The target was a ketosteroid isomerase-like protein from Streptosporangiales. Its site was a largely helical surface, with a hydrophobic patch bordered by charged side chains, and the binder was a nanobody.

Target sequence: MHPVITAFYRALQEADVEALVRLLHPEFEGRVAPGMPYGVGGVHRGPEDMLVNVWGVIARHYRTAPYAESCVAGPDGTFVVTGRYRGTAVATGRPYEAEFAHVLRLRDDRIVALHQYTDTAKWHEALAA

Starting nanobody: QVQLQESGGGLVQPGGSLRLSCAASGFTFGYSSMSWVRQAPGEGREWVSAIRWVFNKKYYADSVKGRFTIARDNVKNTLYLLMDSLKSDDTAVYYCARGRFLGIDLEDLDIWGQGTQVTVSS

A model of the two together, with the target as the first chain:
């Protein structure tokens, strides 16, 4: 797996903001699964938007991390990573797992785009009392 | 282990000024968000100001805007709150805190200092 992609998942698992800021291209665009809870779905422009409005919001409500299981290299710096999120919802303590596919594009040894597909039903089910 | 230490509190008359300091050990401020939060006796915590270091963005509660300034010293790895035109309503324990994933809302703050007392009284 490409070293930048390995470092990216490690940084998310460790909540390493310094590493994430270094790994994301200044022109980064994140497309987050629209069905995600807490309004994090949709298009996020720039590293600050993704860190604050997606990963920060998720970290408020879940103790969770993504774990990569496979990576397929495509053309023009494109990679498809599949894996699963594992963790718990903070409010309920309920454990959950949600599969994901991340379409990543690298430029200048940084991640310039991420499009997340995930099993949003699992994210919502973890919140149910 | 990350630690935060506030200093610079004290007794001041209305209209006076103070500068609070927050020193960090175990991390540098360069890739963090830091907030100032205050708590008056018998009241809940009130968010005051924040900075996202890496993006050089500063934020203020409406109650302090124009009177307080958040600042940093890049050499000393120290956060400041410069408080001007102090009022009795500003009497509180002032805390600095670090946010998860650059969070600046109270629920995002996971590392706290012990606080420094500010008392505004004639």
């Amino acid at each position: 797996m490409h070293p930048v992609i390995t470092a990216f998942y490690r940084a998310l698992q460790e909540a390493d903001v310094e590493a994430l800021v270094r790994l994301l291209h200044p022109e980064f665009e994140g497309r987050v699964a629209p069905g995600m809870p807490y309004g994090v779905g949709g298009v996020h422009r720039g590293p600050e938007d993704m860190l604050v409005n997606v990963w920060g919001v998720i970290a408020r409500h879940y103790r969770t991390a993504p774990y990569a299981e496979s990576c397929v290299a495509g053309p023009d710096g494109t990679f498809v990573v599949t894996g699963r999120y594992r963790g718990t919802a903070v409010a309920t303590g309920r454990p959950y797992e949600a599969e994901f596919a991340h379409v990543l594009r690298l430029r200048d040894d940084r991640i310039v785009a991420l499009h997340q597909y995930t099993d949003t039903a699992k994210w919502h089910e973890a919140l149910a009392a | 282990q990350v630690q935060l230490q506030e200093s610079g509190g004290g007794l001041v008359q209305p209209g006076g000024s103070l500068r609070l300091s927050c020193a960090a050990s175990g991390f540098t401020f360069g890739y963090s968000s830091m907030s100032w939060v205050r708590q008056a006796p018998g009241e809940g915590r009130e968010w005051v100001s924040a900075i996202r270091w890496v993006f050089n963005k500063k934020y203020y509660a409406d109650s302090v805007k124009g009177r307080f300034t958040i600042a940093r010293d890049n050499v000393k790895n120290t956060l400041y709150l410069l408080m001007d035109s102090l009022k009795s309503d500003d009497t509180a324990v002032y805390y600095c805190a670090r946010g998860r994933f650059l969070g600046i809302d109270l629920e995002d703050l996971d590392i706290w200092g012990q606080g420094t007392q500010v008392t505004v009284s004639s």

All structures and effects were computed, and none was confirmed by experiment. Residues are numbered sequentially along each chain, not by an antibody scheme.

The first mutant, Phe101Tyr, added a hydroxyl to a CDR3 ring that lay against target Ala15, Leu20, Leu51, Trp55, Gly56 and Ala59. Predicted binding was about the same, and Phe101 stayed. Tyrosine traded Leu20 for target Val17 but kept the other contacts, suggesting that either ring suited the patch.

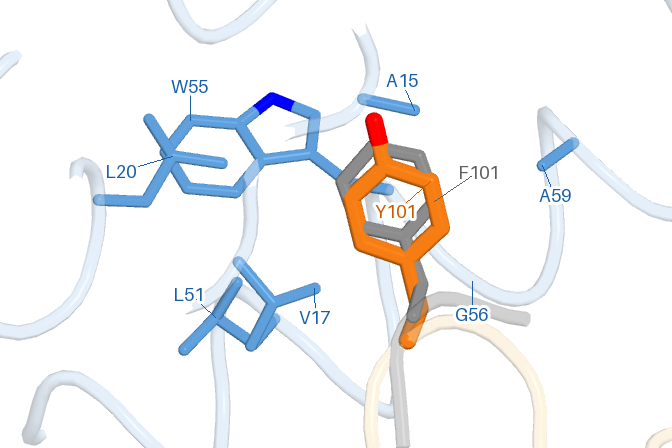
Phe101Tyr amid target residues including Leu20, Leu51 and Trp55, with the old side chain gray, the new one orange and the target blue. Here and below, any dashes link polar atoms that lie close in one sampled model; the discussion ignores those that don't recur across predictions.

Arg100Ser removed a CDR3 positive charge lying near the like charge of target Arg63. The mutant was predicted to bind far worse. It had no reliable placement on the target, so arginine apparently supplied something that outweighed any repulsion.

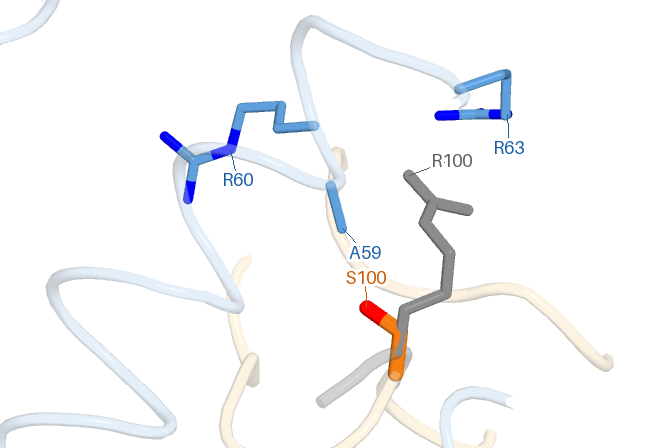
Arg100Ser, overlaid on the earlier pose, with target Ala59, Arg60 and Arg63.

Leu102Thr put a smaller, polar residue where a CDR3 leucine touched target Val17 and Leu51. Predicted binding was stronger, and the edit was kept. Threonine held both contacts and hydrogen-bonded to the Leu51 backbone, a plausible source of the gain. Binder Phe55 also replaced Tyr31 against target Val21.

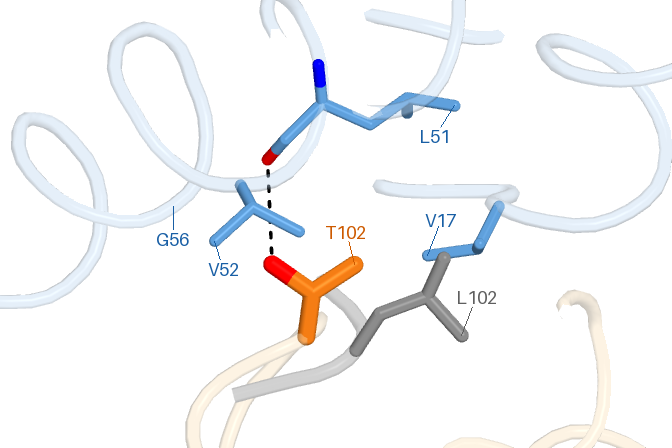
Leu102Thr with target Val17, Leu51, Val52 and Gly56.

Phe101Ser removed the ring covering the target's hydrophobic patch, which now included Val17. The edit was predicted to be very harmful. The nanobody sat differently, with serine only grazing target Val52 and Arg60, consistent with the loss of an aromatic anchor.

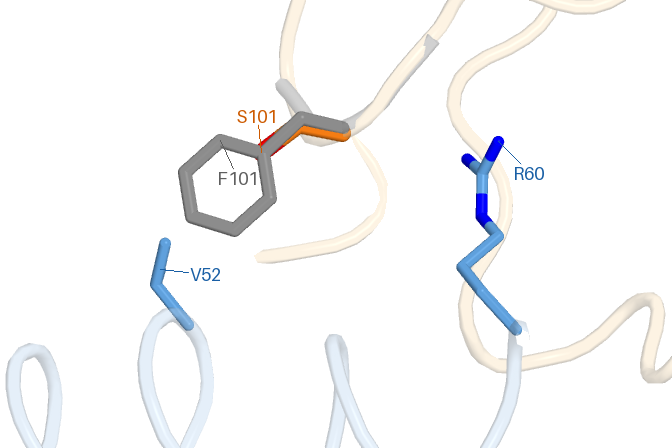
Phe101Ser with target Val52 and Arg60, the old binder overlaid on the new pose.

Arg100Lys preserved the charge of a side chain that rested against target Arg63. Predicted binding was far weaker than for the best design so far. No dependable pose emerged, suggesting that arginine's reach or flat guanidinium group mattered beyond its charge.

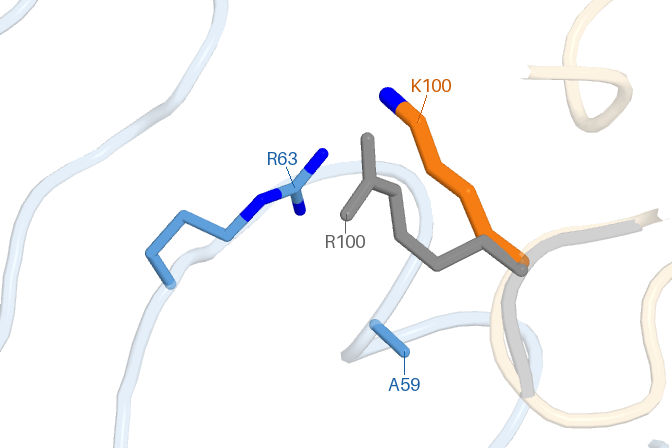
Arg100Lys, overlaid on the earlier pose, with target Ala59 and Arg63.

In CDR3, Glu107Val replaced a glutamate that lay against target Arg60 and formed a salt bridge with it. This mutant was predicted to bind better and became the best design so far. Valine kept the packing without the bridge. Binder Asp105 and Asp108 already paired with Arg60, so another acid may not have repaid the cost of shedding water.

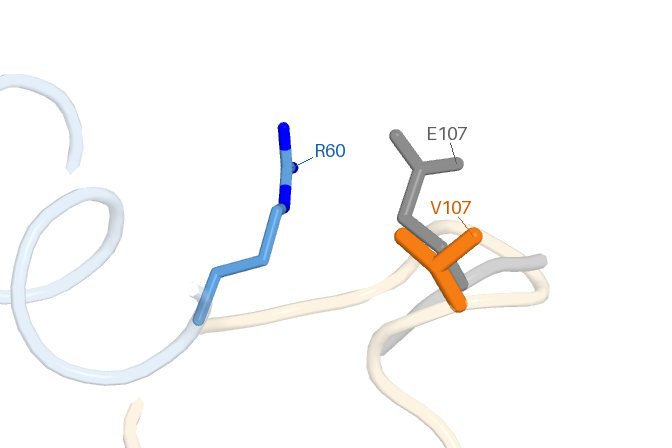
Glu107Val beside target Arg60.

Arg52Ile placed a shorter, branched side chain where a CDR2 arginine touched target Val52. Predicted binding weakened sharply. Isoleucine scarcely reached Val52, while binder Lys57 lost its packing against target Glu48 and binder Thr102 lost target Val17. The long arginine may have helped seat both loops.

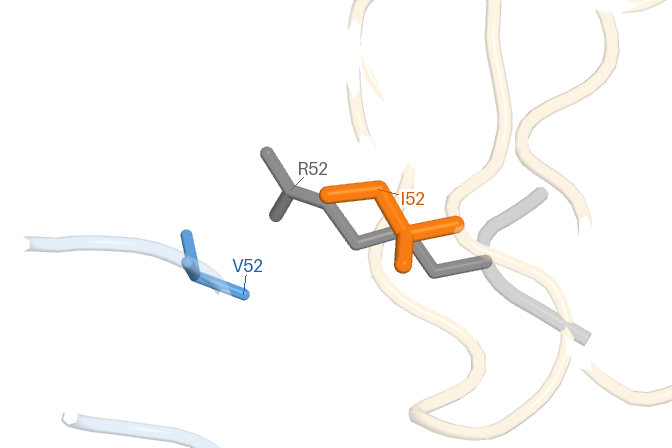
Arg52Ile beside target Val52.

Thr102Phe exchanged the threonine that touched target Val17 and hydrogen-bonded to Leu51 for a large ring. The mutant was predicted to bind much worse. It could not be placed with confidence, and the ring, besides lacking a hydroxyl, was probably too bulky for a space that had accepted leucine.

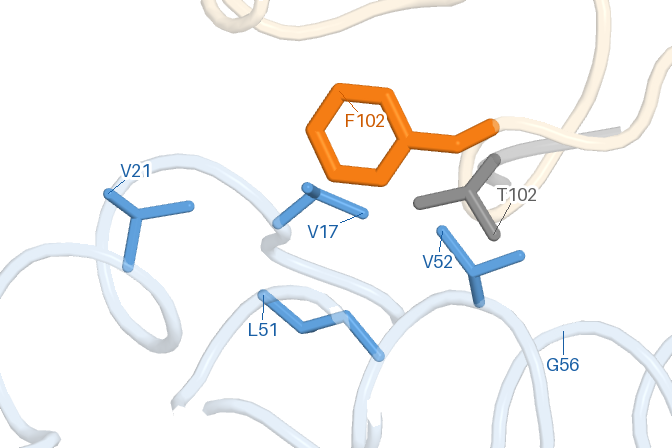
Thr102Phe with target Val17, Val21, Leu51, Val52 and Gly56.

Trp53Val shrank a CDR2 residue that had no consistent contact with the target. The edit was predicted to be helpful and was carried forward. Valine made no steady contact either, but binder Tyr31 gained target Val17 and Val21. Binder Val54 and Thr102 lost Val17, and Phe101 lost target Ala59. The benefit was presumably indirect, and these mixed shifts did not clearly explain it.

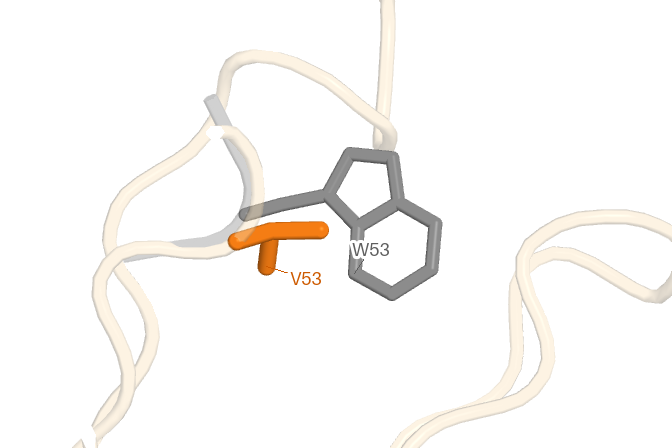
Trp53Val, with no target residue close enough to draw.

Leu109Phe enlarged a CDR3 residue that also lacked a steady target contact. Predicted binding was much weaker. The ring found no lasting partner, yet binder Tyr31 lost target Val17 and Val21, Thr102 lost target Val52, and the contacts given up with Trp53Val returned. The added bulk may have shifted CDR3.

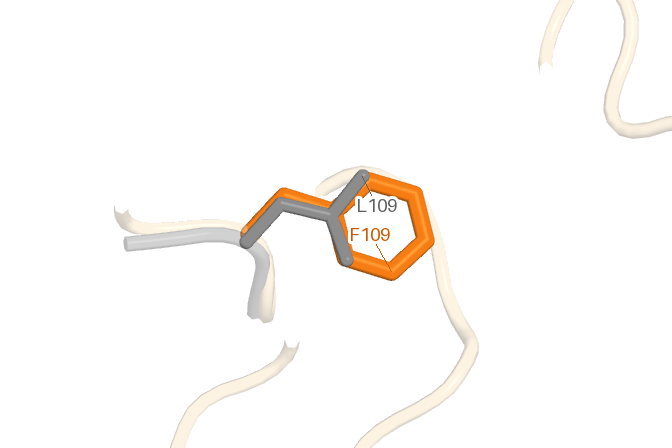
Leu109Phe, with no target residue within drawing range.

Thr102Ala trimmed the threonine, which by now touched target Leu51 and Val52 and retained its hydrogen bond. This mutant was predicted to bind far worse. Alanine only brushed target Val17 and Leu51, and binder Tyr31 and Phe101 both lost Val17. Since leucine had also lacked a hydroxyl, lost packing probably contributed alongside the lost bond.

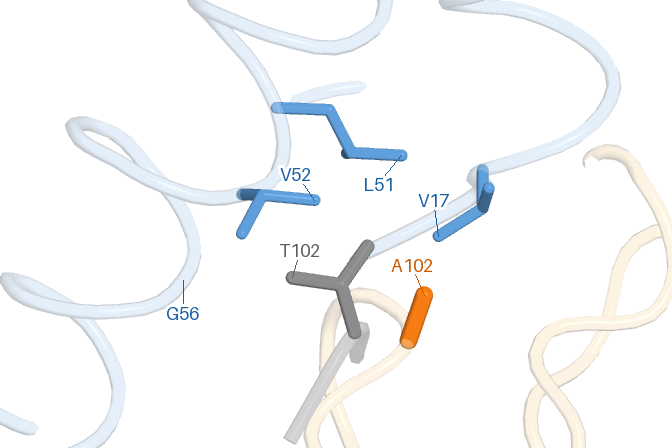
Thr102Ala with target Val17, Leu51, Val52 and Gly56.

Val107Glu restored the starting acid where valine rested on target Arg60. The edit was predicted to be harmful, so valine remained. The salt bridge re-formed and binder Asp108 gained packing against Arg60, but clustering acids around one arginine seemed again to cost more than it returned.

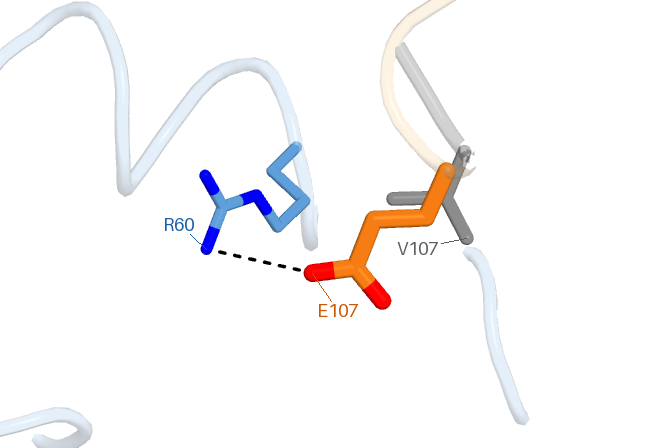
Val107Glu beside target Arg60.

Asp105Tyr replaced a CDR3 aspartate that formed a salt bridge with target Arg60. It was predicted to be harmless but brought no gain and was not kept. Tyrosine made only glancing contact with Arg60, which suggested that this bridge was dispensable.

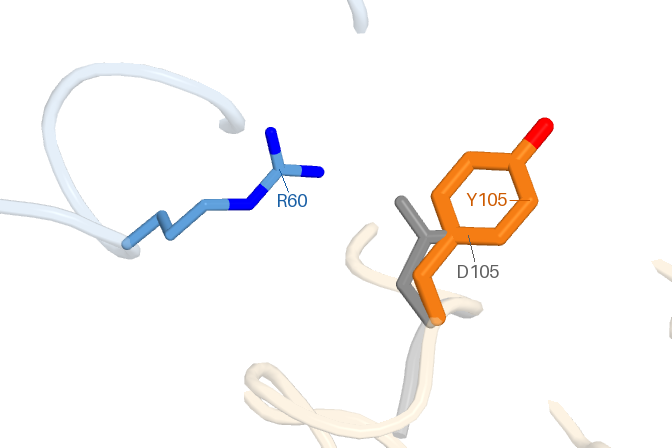
Asp105Tyr beside target Arg60.

Arg100Glu reversed the charge of the residue lying against target Arg63. Predicted binding was far weaker. Despite the opportunity for a salt bridge, no trustworthy pose was found. Taken with serine and lysine, this pointed to a role specific to arginine, perhaps stacking on Arg63 or shaping CDR3, though the contacts did not settle which.

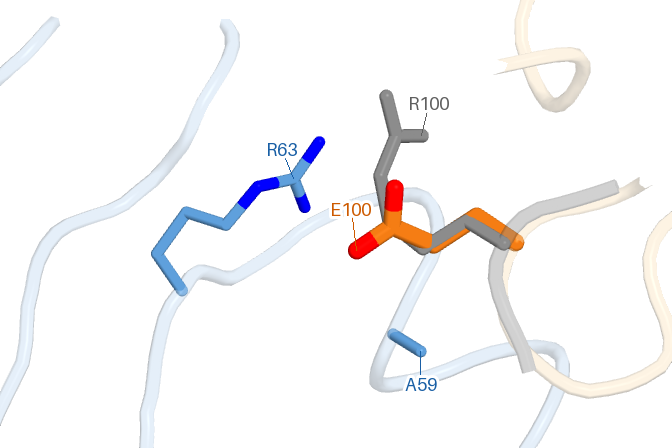
Arg100Glu, overlaid on the earlier pose, with target Ala59 and Arg63.

Arg52Lys kept a long, positive side chain at the position touching target Val52. The mutant was predicted to bind much worse. Its placement on the target was uncertain. As neither isoleucine nor lysine could stand in, the guanidinium group probably mattered, for reasons that the Val52 contact alone did not reveal.

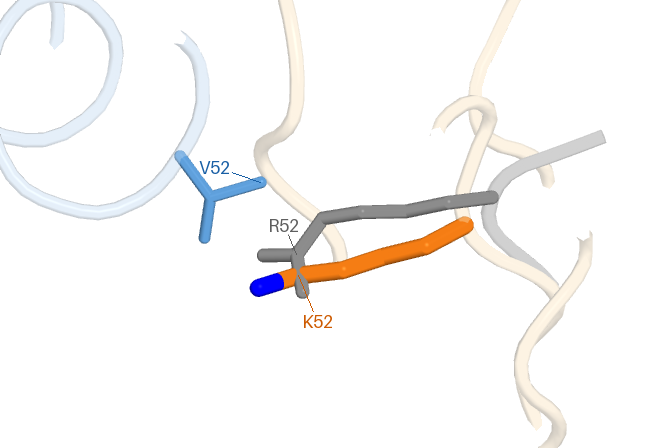
Arg52Lys, overlaid on the earlier pose, with target Val52.

In CDR1, Thr28Pro altered a residue that only skimmed target Glu18. Predicted binding was essentially unchanged, and threonine was retained. Proline touched Glu18 just as lightly, and binder Phe101 regained target Ala59. This peripheral position appeared to contribute little.

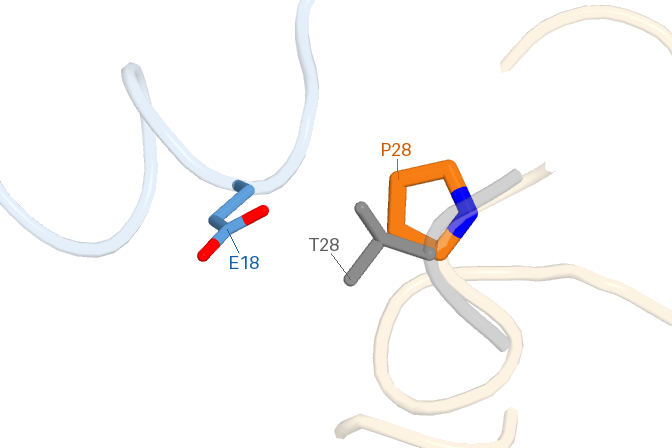
Thr28Pro beside target Glu18.

Asp108Asn neutralized a CDR3 acid that was salt-bridged to target Arg60. The mutant was predicted to bind worse. Asparagine lay against Arg60 without the bridge, and binder Tyr31, Val54 and Thr102 lost target Val17, Val21 and Val52, respectively. Because the two side chains are similar in size, charge was the likely difference.

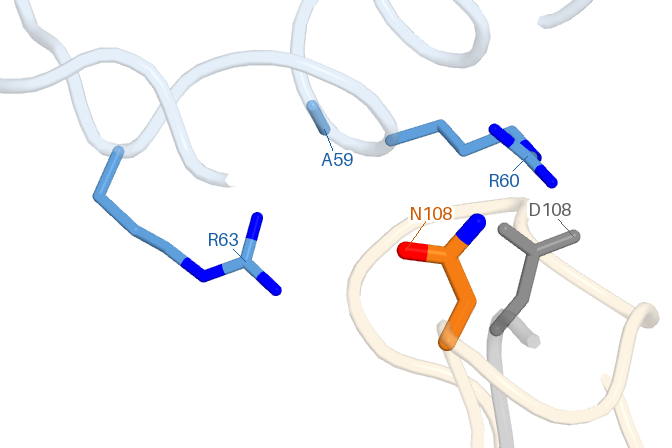
Asp108Asn with target Ala59, Arg60 and Arg63.

Lys57Arg changed a CDR2 lysine that lay along target Glu48 and paired with its charge. The edit was predicted to be neutral and was not adopted. Arginine kept both the packing and the salt bridge, and binder Phe101 picked up target Ala59. Either long, positive side chain seemed sufficient.

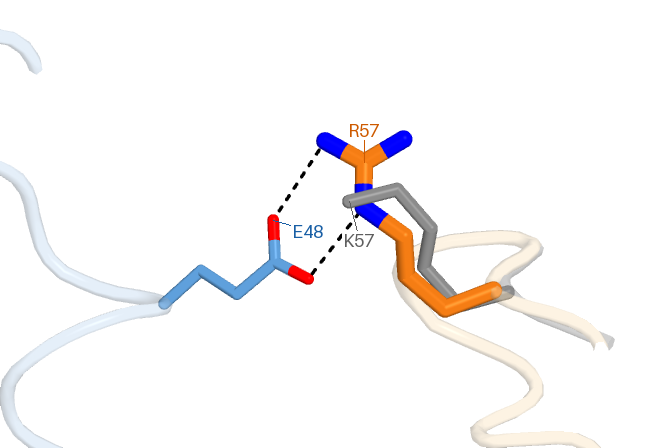
Lys57Arg beside target Glu48.

The best design overall combined Trp53Val, Leu102Thr and Glu107Val. It was predicted to bind far better than the starting nanobody, with a confidently modelled interface.

Final nanobody: QVQLQESGGGLVQPGGSLRLSCAASGFTFGYSSMSWVRQAPGEGREWVSAIRVVFNKKYYADSVKGRFTIARDNVKNTLYLLMDSLKSDDTAVYYCARGRFTGIDLVDLDIWGQGTQVTVSS

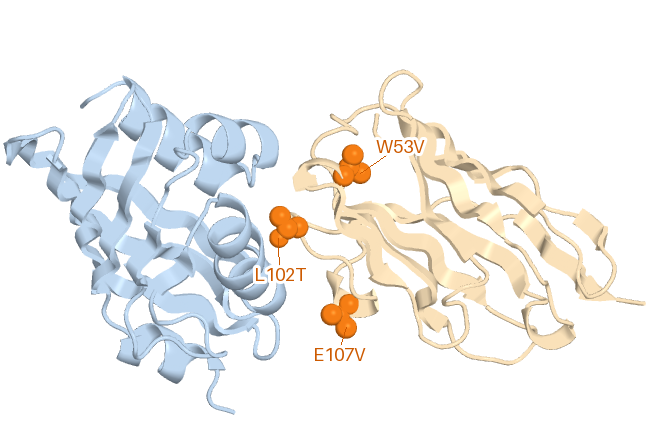
The final complex, with the target pale blue, the binder pale orange and the side chains that differ from the start as orange spheres.

At the core of this site, the predictions favored an aromatic ring at binder position 101, covering the hydrophobic patch around target Leu51 and Trp55. Beside it they favored threonine at 102, large enough to pack and able to hydrogen-bond to the Leu51 backbone. Binder positions 52 and 100 both called for arginine, which even lysine could not replace.

At the charged rim, the predictions favored an acid at binder position 108 and valine at 107 against target Arg60, and accepted lysine or arginine at 57 opposite target Glu48. Binder positions 28 and 105 each tolerated the one edit tried. Away from direct contact, the smaller residues fared better, valine at 53 and leucine at 109. The predictions argued against removing the ring at 101, making 102 much larger or smaller, and choosing a residue merely because its charge opposed a nearby charge on the target.